Client: A tryptophan sits in a loop at this site on the target, an Ig-like domain-containing protein from Archelosauria. How does our antibody Fv meet it?

Target: MWMLPLWLWILFPGCVAVTGPRMVTGPEGGSVSVTCSYNWGYEMNGKFWCRKRSSVRCSDGFIIRTSGSEAKVQKGRFSIQDNHSLRVFTATMKNLTETDAGTYHCGVVINSWSDPRHAVEVIVSPAPRTATSTSCSWSA

Starting Fv: VH: QVQLVESGGGLVKPGGSLRLSCVSSGFTVSKSFMSWVRQAPGGGLEWVANIYGDGSPDYYVDSVKGRFTSSRDNTKNSLFLQLNSLRAEDTGIYYCTRVHGGDINWGQGTLVTVSS VL: DVVLTQSPLSLPVILGQPASISCRSSQSLINNLGQNDLNWFQQRPGQSPRRLIYKASNRDSGVPERFSGSGSGTDFTLEISRVEAEDVGIYYCMQTIQALPTFGQGTKVEIK

Predicted starting complex, target first:
Amino acid sequence: MWMLPLWLWILFPGCVAVTGPRMVTGPEGGSVSVTCSYNWGYEMNGKFWCRKRSSVRCSDGFIIRTSGSEAKVQKGRFSIQDNHSLRVFTATMKNLTETDAGTYHCGVVINSWSDPRHAVEVIVSPAPRTATSTSCSWSA
Amino acid sequence: QVQLVESGGGLVKPGGSLRLSCVSSGFTVSKSFMSWVRQAPGGGLEWVANIYGDGSPDYYVDSVKGRFTSSRDNTKNSLFLQLNSLRAEDTGIYYCTRVHGGDINWGQGTLVTVSS
Amino acid sequence: DVVLTQSPLSLPVILGQPASISCRSSQSLINNLGQNDLNWFQQRPGQSPRRLIYKASNRDSGVPERFSGSGSGTDFTLEISRVEAEDVGIYYCMQTIQALPTFGQGTKVEIK
């Protein structure tokens, strides 16, 4: 019975098809953009952004995804856009709140069971208020 | 099963035109990275065009820019390559290819001969 | 454009013996994922090209274990550990670091 504990580097050394930053930071009330790269041959596959449930699953489906074209997809405060010639796609989250912090996936849609993905930690920093930031000395 | 069947090759004089067709089955052309690749009589392979579909720019090798134009008919699951102002160096076998999810599939090729 | 130079261009081989083909790139083929965007294709007489190796060293589905790829950056090698009669044909390296791929010149493999 393989629980897949040792498969990372031995069984499928060429399986990595998507990469991106390990971590991004954006201010509360602001936005964050994550750019992920993918391998040749995946240009016309849809690209997705989701909240991580596990290493292989999203918590609640895709937050947003492309159709495989380079058309920008906007869905509320989220957007995603692909660039085929550079083989990158960018997901953007606007109007960040503390509850947006956590681990997300950027990935490529192949089928429902084995979509290549990269985990990205999103950190939400305190808002840089200009005038009246008198309450914030102990935040942590 | 994925199938790609090219047609429309033939003998043409320099300055002439041909329209190549690639009729496909087992996949959706509009959702696939499609390409044309040609092979010269000496065996050399050249990637001629990348065809991504709606909204994405197509890419052509420099030697054919302005002379070759790709198109597709999604209702017939077909890809086309219009070859204009043909030159002797355009002689070769033209393959239609599909690239999807890391896999690559080739048609059988269609022969284009440009000779006086 | 990325230029790929294969060596040798003609390779007579003896059945059961090893064979080796070199591909040198004018630019590094390491992509944003840290992998090499270098592929090897085989074309048997009268057939369309078939991919053997992707990402420099990974065998494609159904490719015999006697084929192996190695190298990184600008220097790559395809090896056949024991040549069989069915291995006759032309072998090409191909880069995918750019949007439009380019091929090496090809290496014709023939039985002596």

Consultant: That is Trp40, surrounded by heavy Phe33, Trp47 and Val99 and light Met94, Thr96 and Pro101. Numbering runs sequentially along each chain, and residues not marked heavy or light are the target's. Every structure and outcome here is inferred by computation, not measured.

Client: Does the first trial, heavy F33L and S56L with light L33Y and N58R, disrupt association?

Consultant: Yes, severely, the prediction says. Heavy Phe33 lies against Trp40 and Glu43, and light Leu33, in CDR-L1, against Val16 through Thr19 and Ser37 through Asn39. The other two positions are peripheral. The variant has no reliable pose, so blame cannot be assigned.

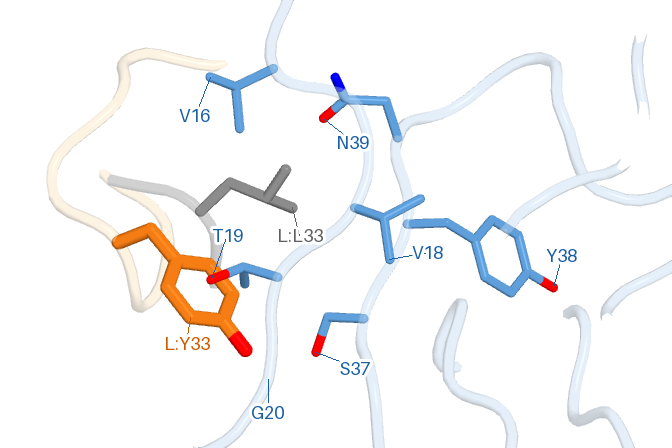
Light L33Y overlaid on the earlier pose near Val16, Thr19 and Tyr38, with the old side chain gray, the new orange and the target blue. Only one of the repeated predictions is pictured each time, with dashes for its possible hydrogen bonds; the text counts only contacts that most of the models share.

Client: Does heavy F33Y with light T96G raise, lower or preserve binding?

Consultant: It lowers predicted binding sharply, leaving no trustworthy pose. Both original residues touch Trp40, and light Thr96 also makes a backbone hydrogen bond with Arg87. Glycine may remove packing and loosen CDR-L3, though the added hydroxyl could also contribute.

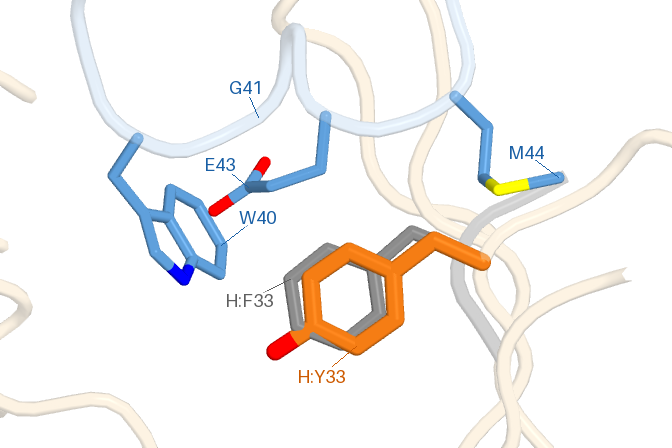
Heavy F33Y with Trp40, Glu43 and Met44.

Client: Sort heavy Y52A with light L33Y: stronger binder, weaker or no change?

Consultant: Much weaker, as modelled, with no dependable placement. Alanine gives up the CDR-H2 ring that covers Glu43, Met44 and His84, while tyrosine may fit poorly where light Leu33 sits.

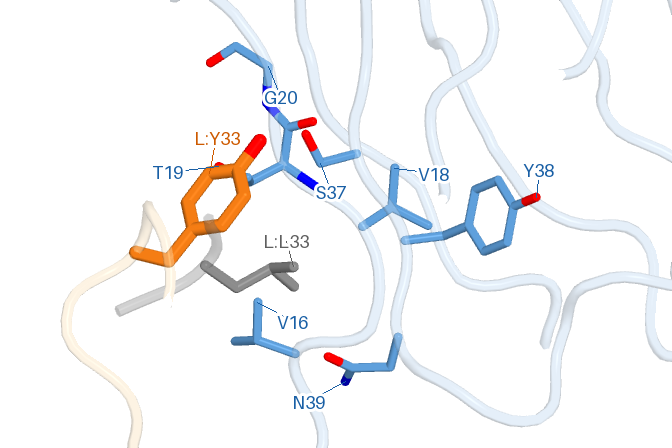
Light L33Y overlaid on the earlier pose near Val18, Ser37 and Asn39.

Client: What happens if we go with heavy F33R and P57S?

Consultant: Predicted binding is roughly unchanged. Heavy Arg33 still touches Trp40 and forms a salt bridge with Glu43, while heavy Ser57, like the proline, only brushes Glu70. Lost packing elsewhere, including light Met94 on Trp40, may offset the charge pairing. We keep the starting design.

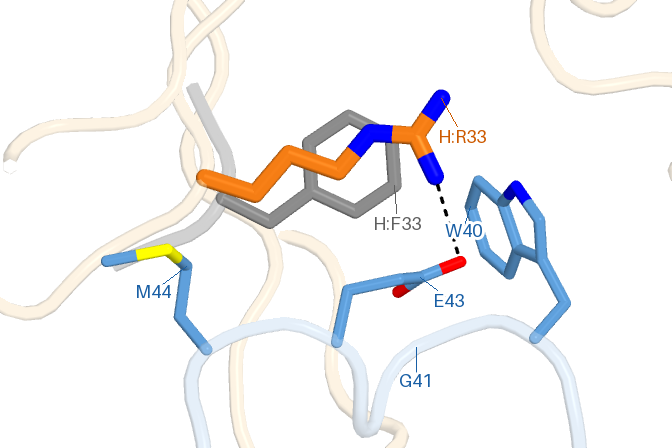
Heavy F33R with Trp40 and Glu43.

Client: Does heavy H100N with light L33W enhance affinity over the running best?

Consultant: No, expected affinity is diminished. Heavy position 100 remains marginal, but light Trp33 rests on just Gly20 and Ser37, and neighbouring hydrogen bonds to Asn39 and Val16 disappear. The bulky ring probably displaces the loop.

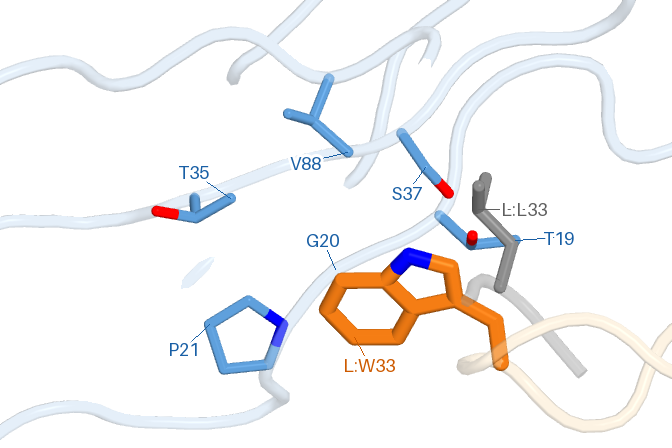
Light L33W near Thr19, Gly20 and Ser37, with the old binder overlaid on the new pose.

Client: Do light N31D, N32D, I97L and Q98Y improve complementarity?

Consultant: No, modelled binding worsens greatly, and no pose is convincing. Light Asn31 and Asn32 hydrogen-bond to Asn39 and Ser37, and aspartates cannot donate as those amides can. However, the other swaps alter CDR-L3 beside Arg87, so the cause is uncertain.

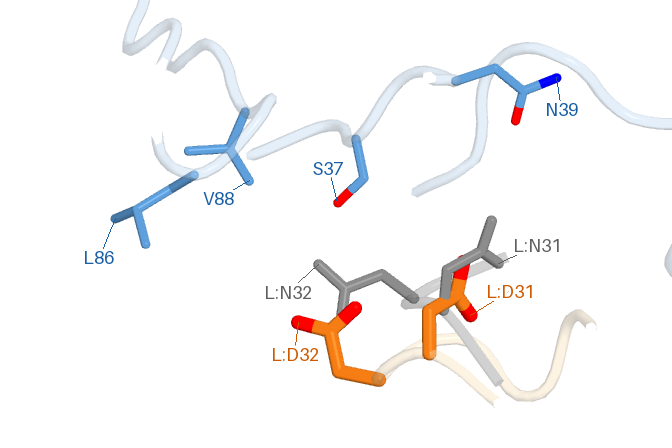
Light N31D and N32D with Ser37, Asn39 and Leu86.

Client: Does heavy F33Y with light L33F disrupt association?

Consultant: Yes, it is predicted to. Heavy Tyr33 adds a hydrogen bond to Trp40 and reaches Met44, but light Phe33 retains only Thr19 and Ser37. The salt bridge from light Asp37 to Arg87 also goes. The light chain's losses seem to outweigh the gains.

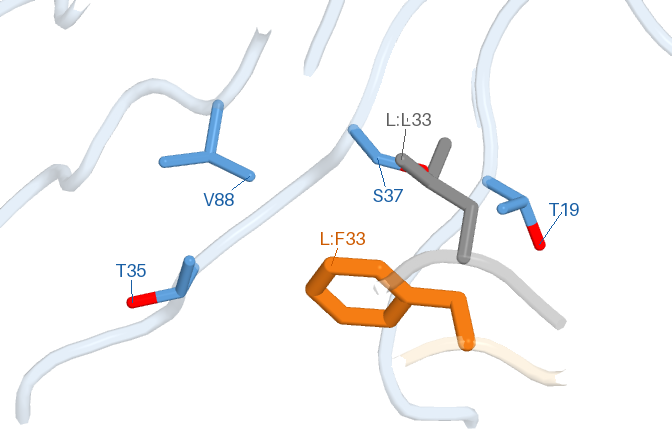
Light L33F near Thr19 and Ser37, with the old binder overlaid on the new pose.

Client: Do heavy S30R and Y52R with light L33Q and N58Q raise, lower or preserve binding?

Consultant: They lower it steeply in the prediction, with no settled pose. Heavy Ser30 and light Asn58 hardly reach the target. The likelier causes are a charge replacing heavy Tyr52 beside Met44, or a polar amide replacing light Leu33.

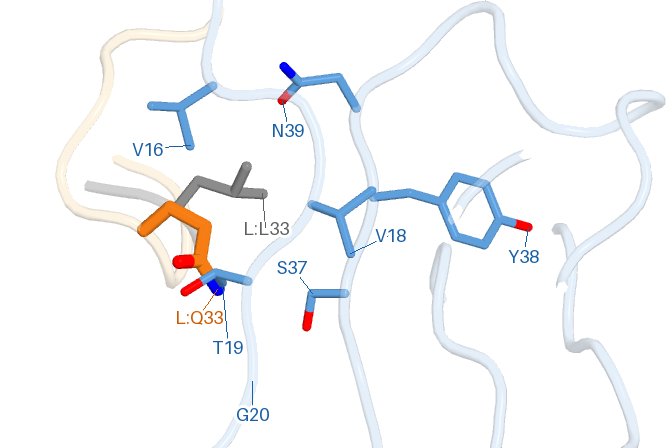
Light L33Q overlaid on the earlier pose near Val16, Val18 and Tyr38.

Client: Where does heavy G101Q fall: stronger, weaker or no change?

Consultant: Stronger, by prediction. This CDR-H3 position keeps its backbone hydrogen bond with Gly41, and the new side chain lies against Tyr42 and Ile110. The swap stands alone, so it earns the credit, probably by covering surface glycine cannot reach. This becomes the running best.

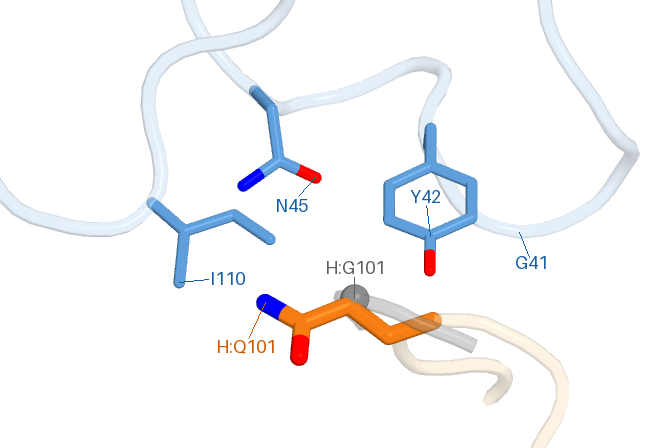
Heavy G101Q with Gly41, Tyr42 and Ile110.

Client: What happens with light D37G?

Consultant: Computed binding gets far weaker, and the pose becomes unreliable. This lone swap removes the CDR-L1 carboxylate that pairs with Arg87. Losing that salt bridge is a plausible cause, although glycine could also loosen the loop.

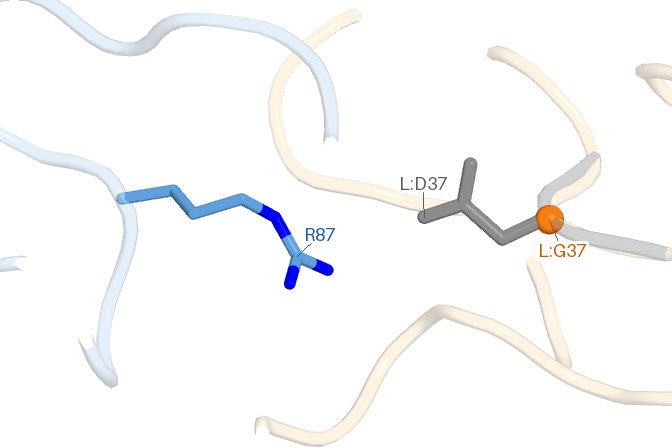
Light D37G overlaid on the earlier pose beside Arg87.

Client: Does heavy G102P with light P101G enhance affinity?

Consultant: No, predicted affinity drops heavily. Both positions graze Trp40 beforehand, and neither holds a contact afterwards. Heavy Gln101 also loses its backbone bond with Gly41. Proline may constrain CDR-H3 awkwardly, or glycine may slacken CDR-L3.

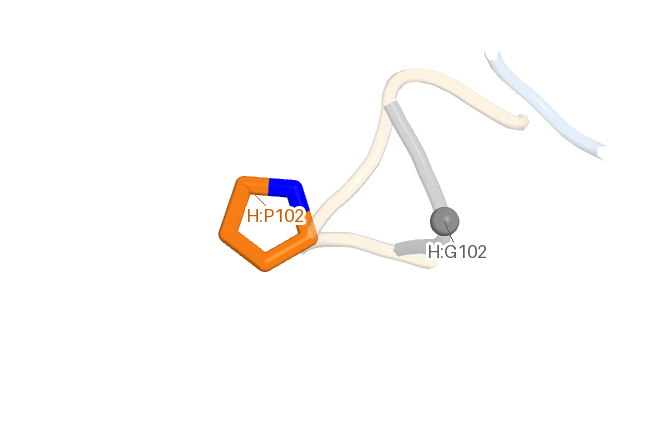
Heavy G102P, with the old binder overlaid on the new pose and no target residue close enough to draw.

Client: Do heavy Y52L and P57N with light I97V and A99V improve complementarity?

Consultant: Yes, modelled binding improves. Heavy Leu52 keeps only Met44 of the tyrosine's partners, and heavy Asn57 skims Glu70 and His84. Light Val99 stays against Ser85, while the backbone bond with Arg87 passes from light position 97 to light Gln98. These contacts don't explain the gain, but all four swaps join the running best.

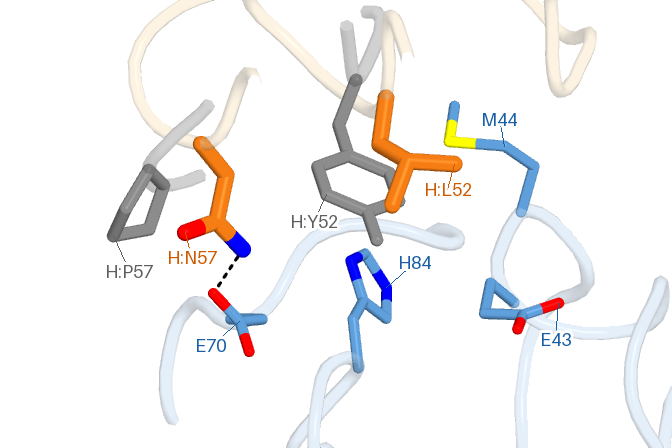
Heavy Y52L and P57N with Glu43, Met44, Glu70 and His84.

Client: Does heavy V99I with light N31Y, L33Y and T96E disrupt association?

Consultant: Yes, badly, according to the prediction, which finds no credible pose. Heavy Val99 and light Thr96 both border Trp40, light Asn31 bonds to Asn39, and light Leu33 covers its broad patch. Larger residues at all four may crowd the interface.

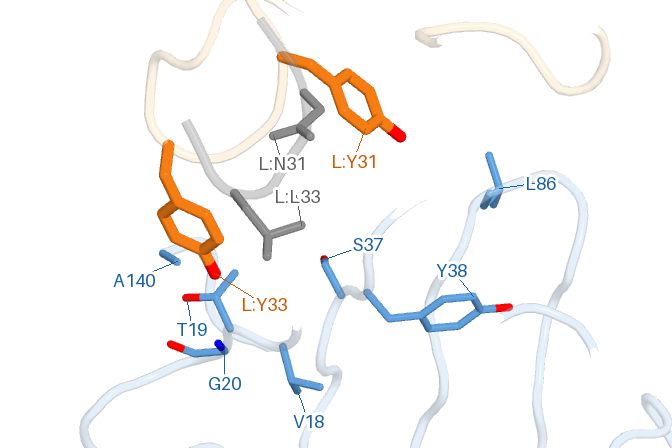
Light L33Y and N31Y overlaid on the earlier pose near Val18, Ser37 and Tyr38.

Client: Do heavy S30A and I104G raise, lower or preserve binding?

Consultant: They lower predicted binding. Heavy position 30 barely reaches Met44 either way. Heavy Ile104 touches Trp40 in the running best, and glycine abandons that contact, which is the likelier cost. Light Leu33 and Gln35 also lose contacts with Asn39.

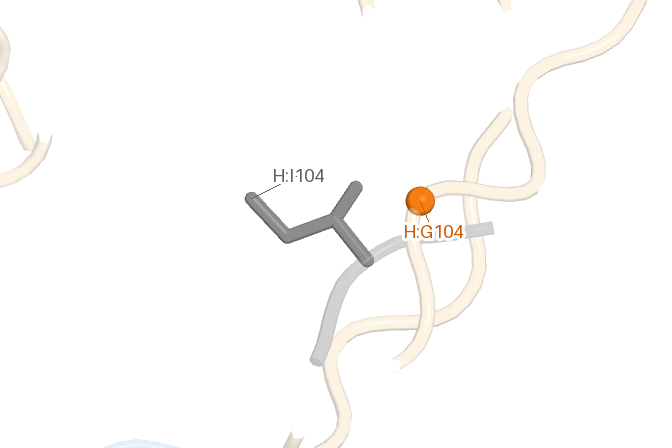
Heavy I104G, with the old binder overlaid on the new pose and no target residue close enough to draw.

Client: Sort heavy G102Y with light P101E: stronger, weaker or no change?

Consultant: A stronger binder, as computed. Where glycine only grazes the target, heavy Tyr102 lies against Asn39 and Trp40 and makes a backbone hydrogen bond with Trp40. Light Glu101 keeps the proline's packing on Trp40 and adds a hydrogen bond, plausibly accepting from the indole NH. Heavy Phe33 gives up its Trp40 contact. Either swap could drive the gain, and both enter the running best.

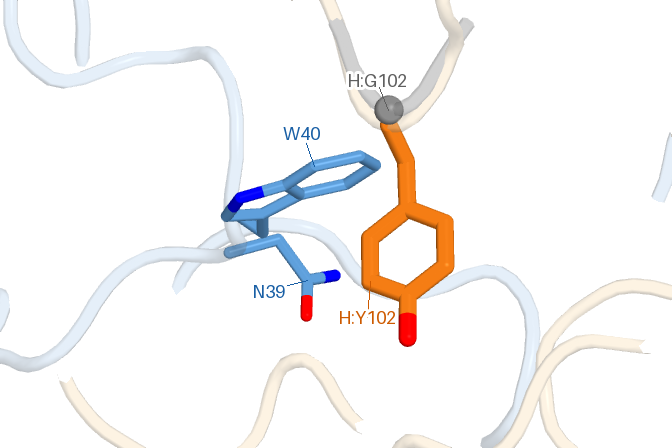
Heavy G102Y with Asn39 and Trp40.

Client: What happens if we take heavy L52F with light L33Q?

Consultant: Expected binding gets much weaker, without a believable pose. Heavy Leu52 rests on Met44, and the similar tyrosine ring fits there in earlier designs. That points, tentatively, to glutamine being a poor substitute for light Leu33's nonpolar packing.

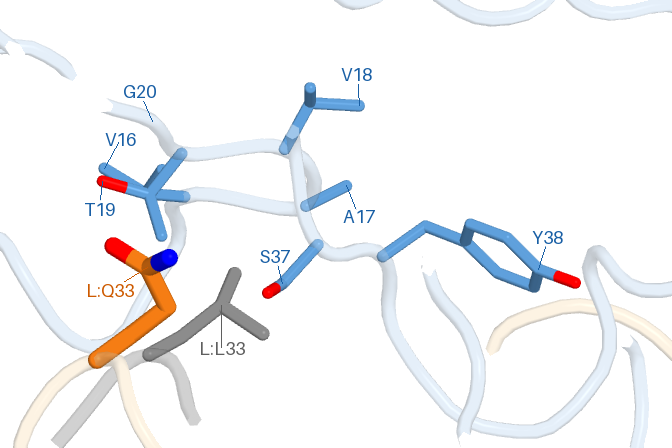
Light L33Q overlaid on the earlier pose near Val16, Ala17 and Tyr38.

Client: Do heavy K31R and N57G with light L33F and Q35L enhance affinity?

Consultant: No, it is diminished in the prediction. Heavy position 31 stays marginal, and light Phe33 keeps all the leucine's contacts this time, so a ring can fit. But heavy Gly57 drops the hydrogen bond that asparagine now makes with Glu70. Light Leu35 forfeits glutamine's bonds to Asn39 and the backbones of Pro13 and Val16. Those polar losses probably matter most.

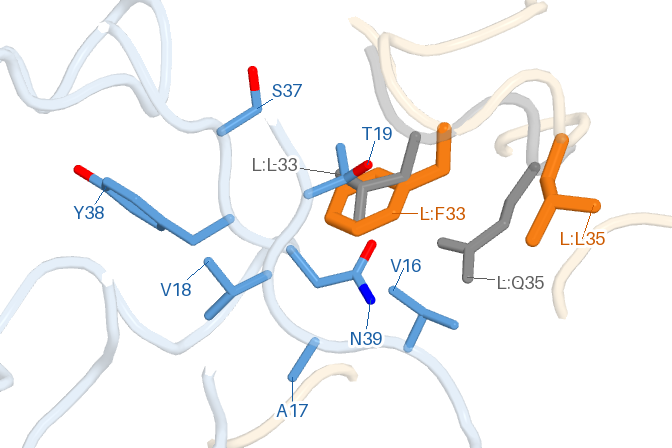
Light L33F and Q35L with Val16, Thr19, Tyr38 and Asn39.

Client: Which design is best overall?

Consultant: The one carrying heavy Y52L, P57N, G101Q and G102Y with light I97V, A99V and P101E. Its predicted binding is far better than the start's, and its modelled interface is confident.

Final Fv: VH: QVQLVESGGGLVKPGGSLRLSCVSSGFTVSKSFMSWVRQAPGGGLEWVANILGDGSNDYYVDSVKGRFTSSRDNTKNSLFLQLNSLRAEDTGIYYCTRVHQYDINWGQGTLVTVSS VL: DVVLTQSPLSLPVILGQPASISCRSSQSLINNLGQNDLNWFQQRPGQSPRRLIYKASNRDSGVPERFSGSGSGTDFTLEISRVEAEDVGIYYCMQTVQVLETFGQGTKVEIK

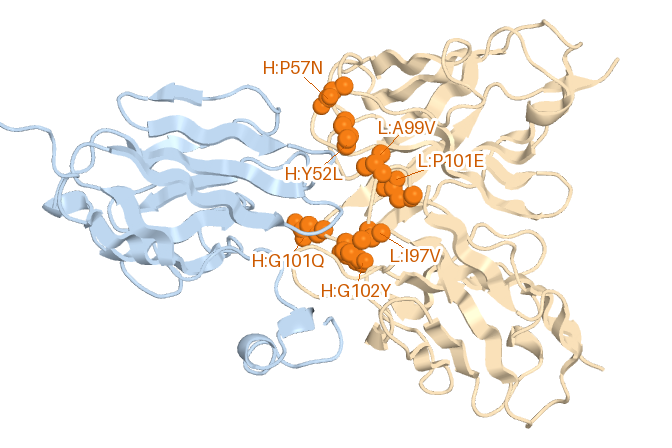
The final complex, with the target pale blue, the binder pale orange and side chains that differ from the start as orange spheres.

Client: So what does this target want from a binder?

Consultant: The predictions favor enclosing Trp40, with heavy Trp47 and Val99 and light Met94 and Thr96 supplying packing, joined by an aromatic at heavy 102 and a hydrogen-bond acceptor at light 101. Glutamine at heavy 101 extends the contact to Tyr42 while keeping the backbone bond with Gly41. At the edge, leucine at heavy 52 suffices for Met44, and asparagine at heavy 57 reaches Glu70.

In CDR-L1, they favor leucine at light 33, amides at light 31, 32 and 35 for hydrogen bonding, and aspartate at light 37 opposite Arg87. Every variant replacing light Leu33 fares worse, though always alongside other swaps. The predictions argue against glycine at light 37 and, less directly, against glycines that strip packing from Trp40 or proline at heavy 102.